# Reading the interface of a minibinder and a transposase-domain protein

The target is a transposase Synechocystis PCC 6803 domain-containing protein from Rubrobacteraceae, possibly just one domain of it: MDAYSEDLRTKIVEAVGRGMPKTQAARTFGVSRSSVKRYVGTATKGEPLAPKRHPGSRPKLDERARRLLEADVECRPAASLKERCLFVRRVAGVSVSESTLSRLLRRLGFTQKNGAWQRASATSS

The starting design is a 72-residue minibinder: DLVEEMEKILKFLEEKGDTKEVIERLKNLLKSASEELREYKDSILSAVETAESAEELAKDIKIFIKLIKKMQ

Co-folded model of the target and the binder:
């Protein structure tokens, strides 16, 4: 079985964008409803207004997304940066790189120790 | 209280695996949430609606419970 092509993904997004129900799109294109939902969710934002570098700007995550990220780290200290990026995308609709997320976690007061993220102690040398 | 209700929903999800019922219960619970939590409502719903499995949804709910505890 070949993997789904980019052309197939585009056709699914266009059909749903014209008003085709997602259930019908799944049947018509021979994919699961979950795949249709995922493709439409990401490709509806297929014109990314990707954050541009702004001198002196804050990261694009707002306070709510930051608080959700903090809760994620406290619940899953050993989760990978990839998993955390996916969580942020799902709650805030923002794609951030692993490097950006790592810097954000440090700004929020976390450090990586022993393969897990932990709140940094207030202890200084 | 809100934390207790979310913990009950989580337990139901872990026992039954019925993500559709869980999402409906979460939506109803968020209608009665405090004004501060109301601002997180769209973020919570966006995450739970994109969950691909009961396991992923359960992880999301645990994170939301942690958030709510910090707000109280």

The site is mostly helical. The target's L68, A71, C75, F87, V91 and A92 offer a hydrophobic surface, bordered by charged residues including R64, R67, E74, R76 and R90. The binder meets it with helices 3 and 4.

All structures and outcomes here are computed, with no experimental confirmation. Each mutant is compared with its parent, the best design up to that point.

## Along helix 3 and beside it

Q: Is S46N/A47R/E52Y predicted to be a poorer binder than the parent?

A: Yes, far poorer, with no reliable pose. The parent's S46 and A47 both hydrogen-bond to the target's R90, while E52 has no steady contact. An arginine at 47 could crowd and repel R90, though any of the substitutions may contribute.

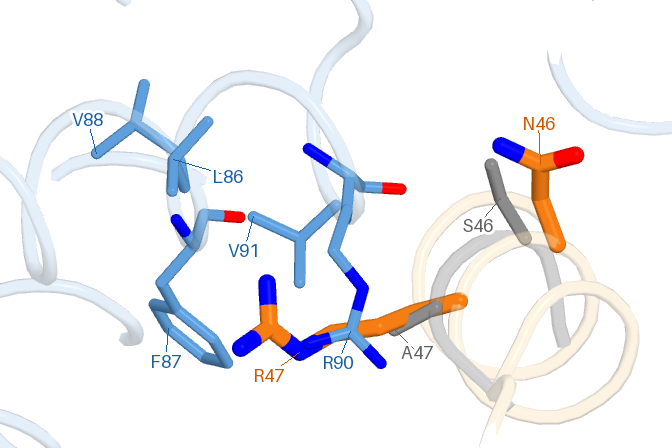
A47R and S46N overlaid on the parent's pose near the target's F87, R90 and V91, with old side chains gray, new ones orange and target residues blue. Dashes in these pictures mark polar contacts in a single prediction; some don't hold up in repeat predictions, and the text doesn't count them.

Q: Is E39Q/E49G likely to hurt the interaction?

A: No, it probably stays the same. The binder's E39 only grazes the target's R64, whereas Q39 lies against it and hydrogen-bonds through the backbone. Position 49 stays out of contact. The added contacts bring no clear gain, so the parent stays.

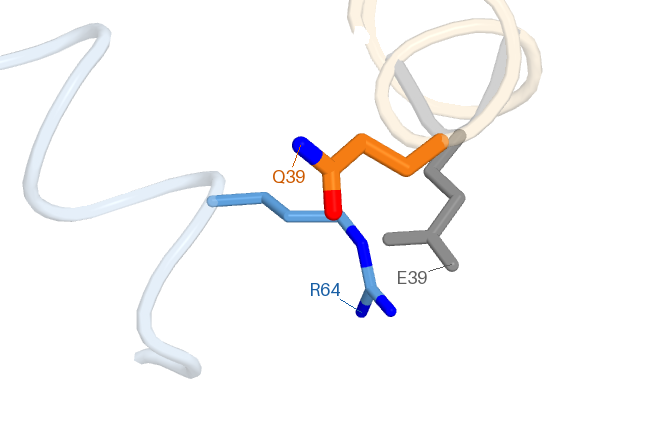
E39Q beside the target's R64.

Q: Does E39D/F64K show enhanced predicted affinity?

A: No, it is greatly diminished, and the model cannot place the binder confidently. The binder's F64 normally rests on the target's L68. Burying a lysine's charge there is probably costlier than shortening the peripheral E39, but the two are not tested apart.

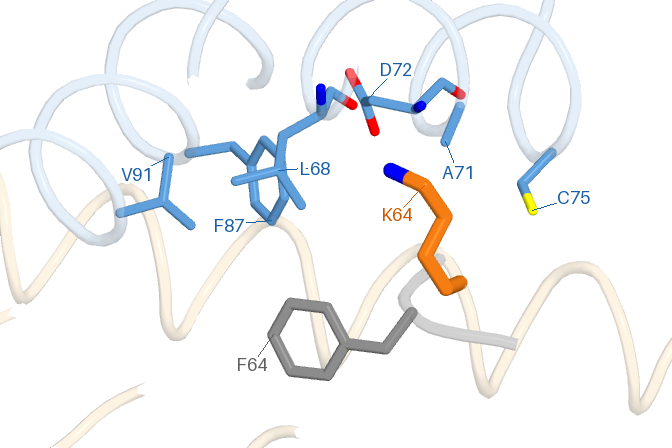
F64K overlaid on the parent's pose near the target's L68, F87 and V91.

Q: Is L26M/S43D modelled as a poorer binder?

A: No, an equivalent one, and it is not kept. The binder's 26 remains outside the interface. S43 touches the target's V91 and hydrogen-bonds to its backbone. D43 gives up that bond, but reaches the target's R64, L68 and A92 too, forming a salt bridge with R64. Burying an acid among hydrophobic groups may cancel the benefit.

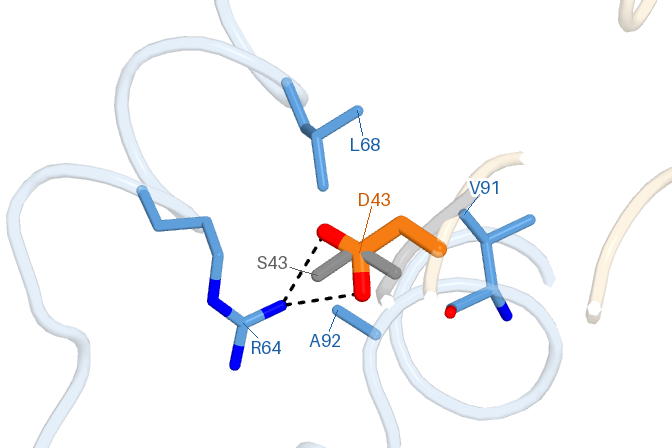
S43D with the target's R64, L68, V91 and A92.

Q: Would you expect T50D/A51D to hurt the interaction?

A: Yes, it likely hurts badly, leaving no dependable pose. The binder's T50 hydrogen-bonds to the target's R90, and A51 brushes it. Acids seem natural partners for arginine, but the binder's E56 and D60 already pair with this one, and more negative charge may overload the spot.

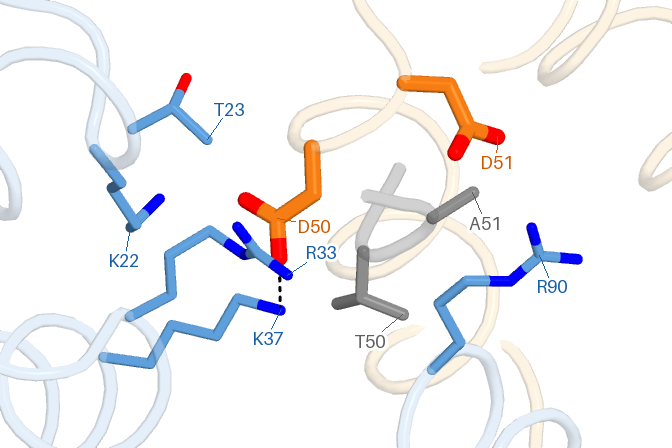
T50D and A51D with the target's K22, R33, K37 and R90.

## Around the target's R90

Q: Does Y40W/A51Y/E56L enhance the computed affinity?

A: No, it diminishes it. The binder's W40 keeps the tyrosine's contacts with the target's R64 and L68 and trades R67 for V91. Y51, like the alanine, hardly reaches the target's R90. L56 loses the glutamate's packing and salt bridge there, and the binder's S46, A47 and T50 lose their hydrogen bonds to it. This looser hold on R90 plausibly outweighs gains elsewhere.

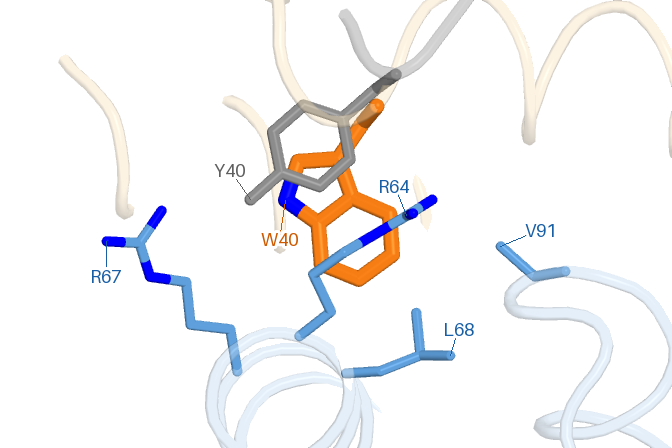
Y40W, with the parent overlaid on the new pose, near the target's R64, R67, L68 and V91.

Q: Is E36W/E56S predicted to bind more poorly than the parent?

A: Yes, more poorly. The binder's 36 has no steady contact either way, which points to position 56. Serine appears too short to lie along the target's R90, and it cannot replace the salt bridge.

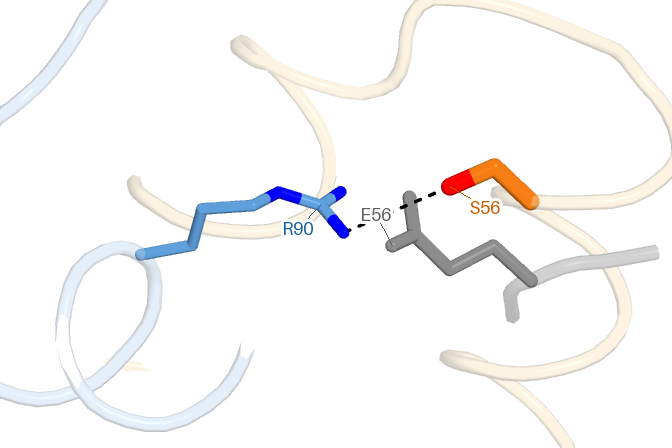
E56S beside the target's R90.

Q: Is S43L/A47E/K66H likely to harm the interaction?

A: Yes, severely, and no trustworthy pose emerges. Three contacts are altered at once: the binder's S43 on the target's V91, A47 on R90, and K66 on A71, E74 and C75. Glutamate may not fit where alanine lets the backbones approach, but the cause is unresolved.

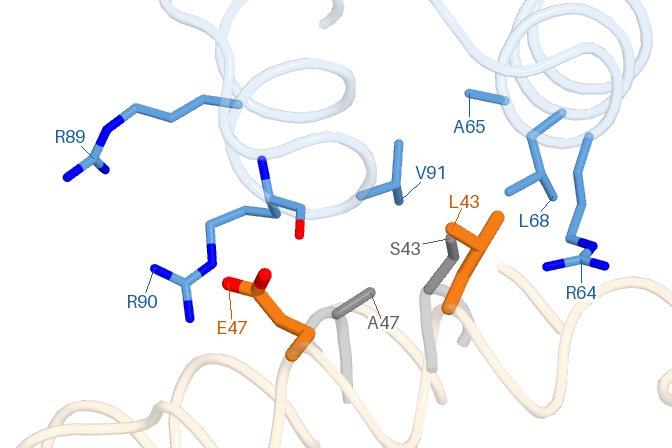
S43L and A47E with the target's R64, L68, R90 and V91.

Q: Does S46N/E56M/K59Q show enhanced predicted affinity?

A: Yes, enhanced, and this mutant becomes the parent. The binder's K59 sits near the like-charged target R76, whereas neutral Q59 packs against it, probably relieving repulsion. M56 loses the salt bridge to the target's R90 but still lies along it, as leucine and serine do not, so reach may matter more than charge here. N46 loses the serine's hydrogen bond to the R90 backbone. No single substitution can take the credit.

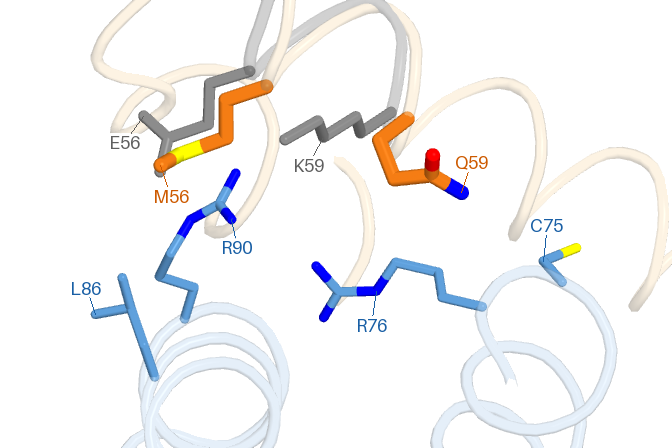
K59Q and E56M with the target's C75, R76, L86 and R90.

## From the target's R64 to E74

Q: Is E39Y/T50R modelled as a poorer binder?

A: Yes, much poorer, without a convincing pose. In this parent, the binder's E39 forms a salt bridge with the target's R64, which tyrosine cannot do. R50 replaces a hydrogen-bonding partner of the target's R90 with a like charge. Since the mutant with aspartate at 50 also fares badly, threonine's small, neutral shape may be what suits.

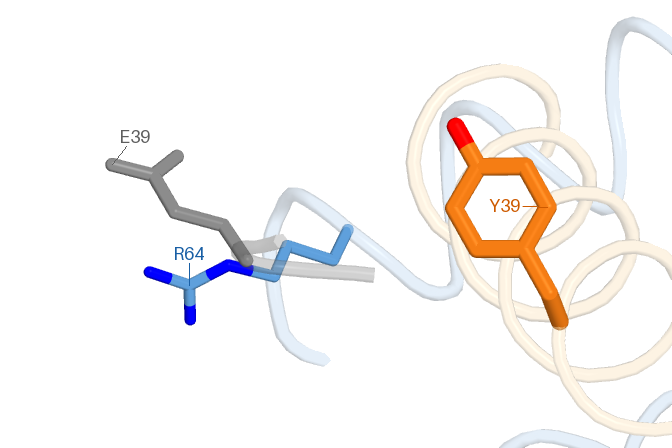
E39Y overlaid on the parent's pose beside the target's R64.

Q: Should we expect S43F/K66R to hurt the interaction?

A: No, it should actually help, and both substitutions carry forward. In place of the serine's contacts with the target's V91, F43 spreads across R64, L68, V91 and A92. Aspartate reaches these same residues, but a nonpolar ring probably suits them better. R66 keeps the lysine's packing on the target's A71, E74 and C75 and adds a salt bridge to E74.

Neighbours adjust too. The binder's D42 pairs with the target's R64, and N46 hydrogen-bonds to the V91 backbone, while A47 loses its bonds to R90. The gain belongs to the pair of substitutions.

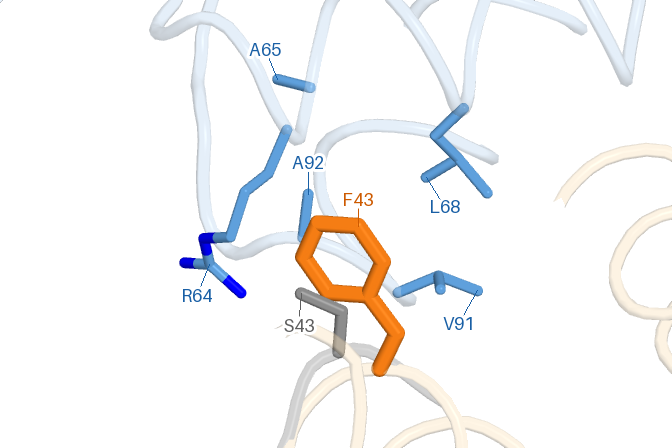
S43F with the target's R64, A65, L68, V91 and A92.

Q: Does A47D/R66L/L67V enhance the modelled affinity?

A: No, it falls sharply, even though the binder's D47 makes a salt bridge with the target's R90, which A47 only skims. L66 keeps the arginine's packing but loses the bridge to the target's E74. The shorter V67 still touches the target's L68 but no longer R67. The binder's D42 and N46 also lose their holds on R64 and V91. One new ion pair apparently cannot repay all this.

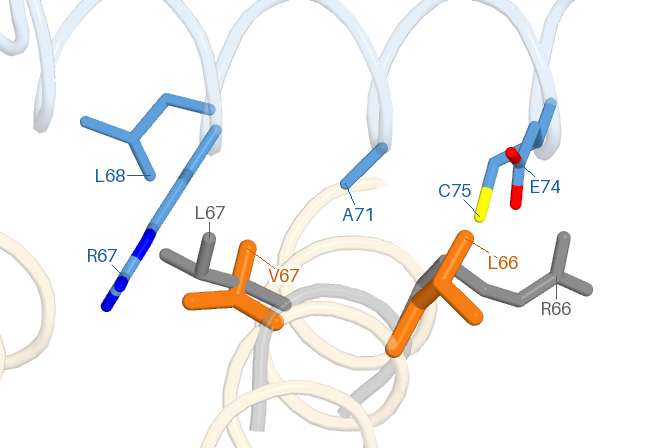
R66L and L67V with the target's R67, L68, A71, E74 and C75.

## The scaffold and helix 4

Q: Is K8R/V22A predicted to be a poorer binder?

A: No, an equivalent one, so the parent stands. These positions lie in the binder's helices 1 and 2 and have no steady target contact before or after.

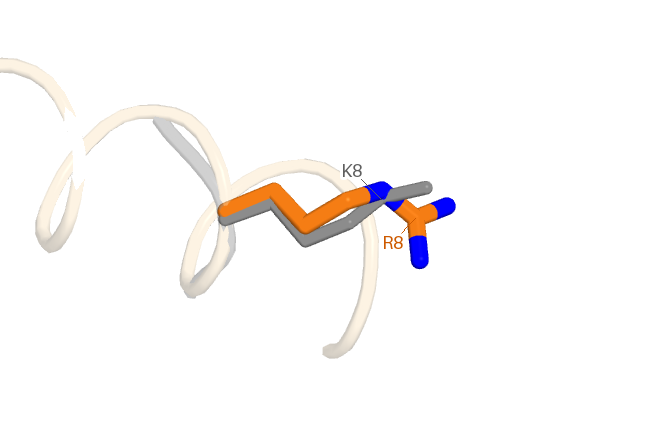
K8R, with the parent overlaid on the new pose and no target residue near enough to draw.

Q: Is E39D/K62L/I63H likely to hurt the interaction?

A: Yes, it likely hurts greatly, and the pose becomes uncertain. The binder's E39 contacts the target's R64 and R67, and K62 merely brushes C75. I63, however, nestles among the target's A71, D72, C75 and F87. A polar histidine in this largely hydrophobic pocket is the leading suspect, though it is not isolated.

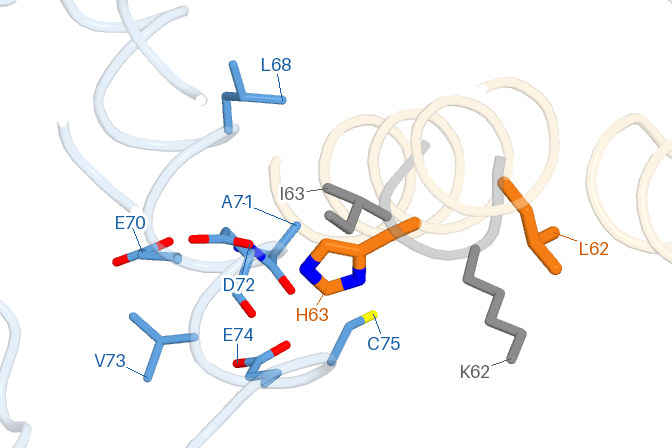
I63H and K62L overlaid on the parent's pose near the target's L68, A71, D72 and C75.

Q: Does G17K/K20D/L45E show enhanced predicted affinity?

A: No, it is much diminished, with no credible pose. None of these binder residues steadily touches the target, so contacts do not explain the result. Replacing a loop glycine or charging a leucine position in helix 3 could disturb the binder's own fold.

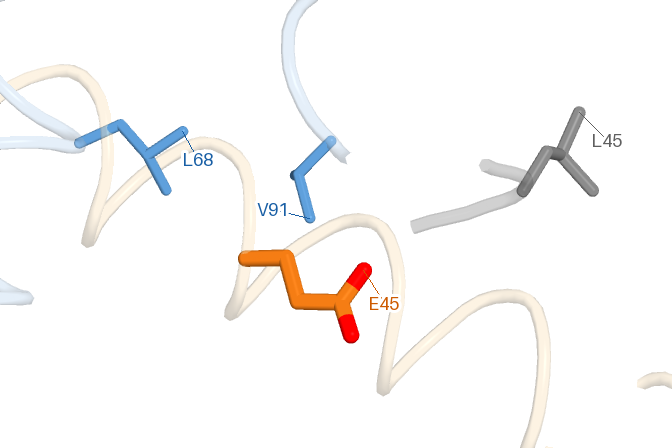
L45E overlaid on the parent's pose with the target's L68 and V91.

Q: Is L30M/K62R computed to be a poorer binder?

A: No, it is about equal and is not adopted. The binder's 30 stays clear of the target, and R62 grazes the target's C75 just as lysine does. A new salt bridge from the binder's K70 to the target's E70 makes no evident difference.

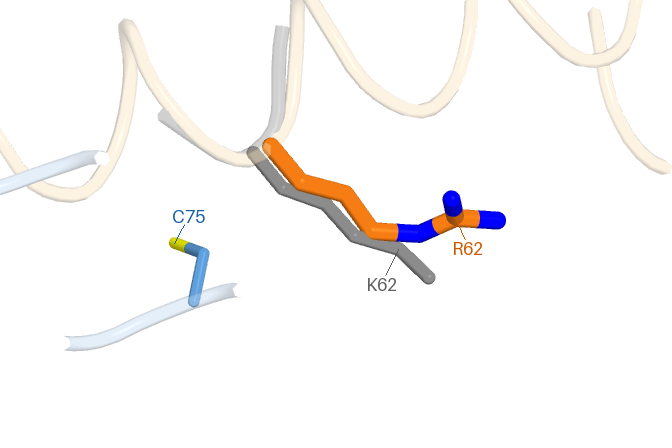
K62R beside the target's C75.

Q: Would you expect D1S/S34P/I68F to hurt the interaction?

A: No, it should help, and this mutant becomes the parent. The binder's positions 1 and 34 lie in loops and its 68 in helix 4, all without steady target contact before or after. The only gain is the binder's E39 packing against the target's R64, which hardly explains the result. A stiffer loop or better internal packing is possible.

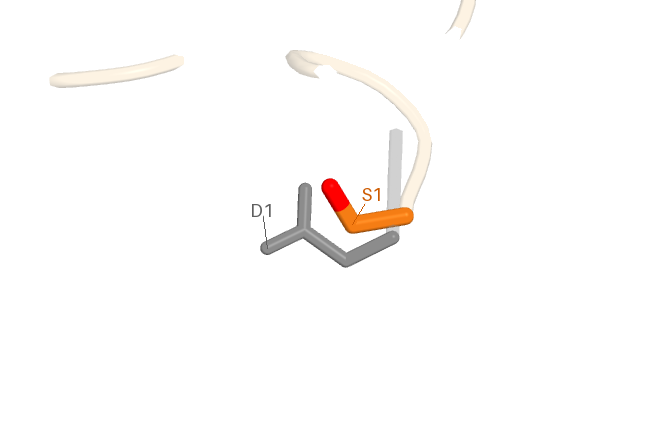
D1S, with no target residue near enough to draw.

## The centre of the interface

Q: Does A47P/I63V/F64R enhance the predicted affinity?

A: No, it drops steeply, and no pose is well supported. Proline may distort the binder's helix 3, and valine would fill less of I63's pocket. Arginine puts a charge where the binder's F64 covers the target's L68 and V91. Any of these could be responsible.

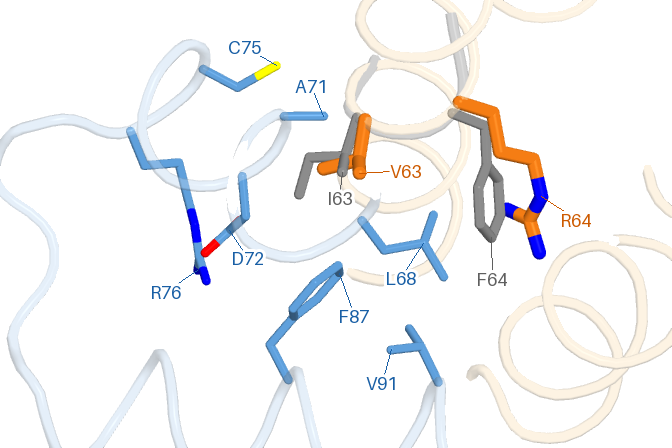
I63V and F64R with the target's L68, A71, C75, F87 and V91.

Q: Is T50W/D60E/F64L modelled as a poorer binder?

A: Yes, far poorer. The binder's W50 still touches the target's R90 but loses the threonine's hydrogen bond. E60 keeps the aspartate's charge yet loses its salt bridge to R90, suggesting that length matters. The binder's L64 no longer reaches the target's L68 or V91, and F43 and N46 also shed contacts. The parent is retained.

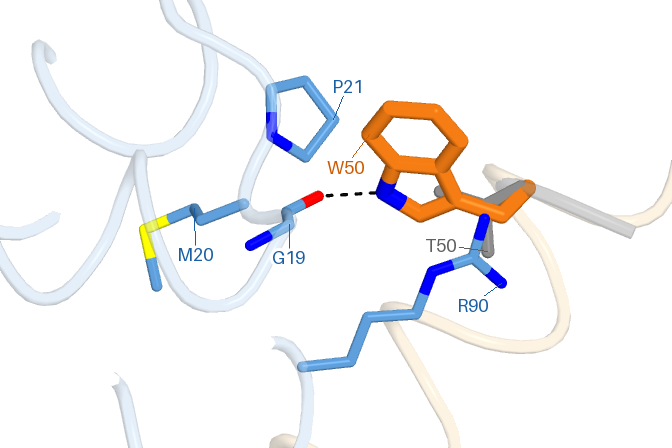
T50W, with the parent overlaid on the new pose, near the target's M20, P21 and R90.

## What this target wants

The best design carries D1S/S34P/S43F/S46N/E56M/K59Q/K66R/I68F and is predicted to bind far better than the start, with a confidently modelled interface: SLVEEMEKILKFLEEKGDTKEVIERLKNLLKSAPEELREYKDFILNAVETAESAEMLAQDIKIFIRLFKKMQ

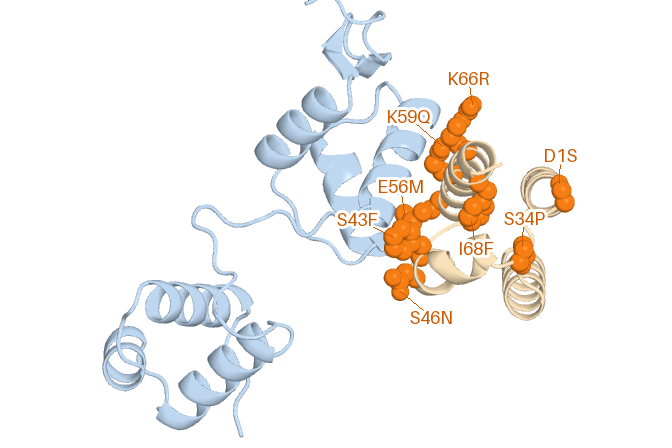
The final complex, with the target pale blue, the binder pale orange and side chains that differ from the start shown as orange spheres.

The predictions favor a hydrophobic centre. The binder's F43 covers the target's A65, L68, V91 and A92, I63 fills the pocket by A71, C75 and F87, and F64 and L67 close over L68. Mutants that shrink 63, 64 or 67, or make 63 or 64 polar, all fare badly, though always with other substitutions present.

At the target's R90, they favor a short acid at binder position 60, a small hydrogen-bonding threonine at 50 and a long side chain such as methionine at 56. Position 47 seems best left as alanine, while N46 holds the neighbouring backbone of the target's V91.

At the rim, they favor matched charges: the binder's D42 and E39, along with Y40, by the target's R64, R66 and K70 against the target's E74, and neutral Q59 beside the target's R76.

The predictions argue against charge in the hydrophobic centre, against charged or bulky residues at 47 and 50, and against assuming that an extra salt bridge will help or that positions outside the interface are free to change.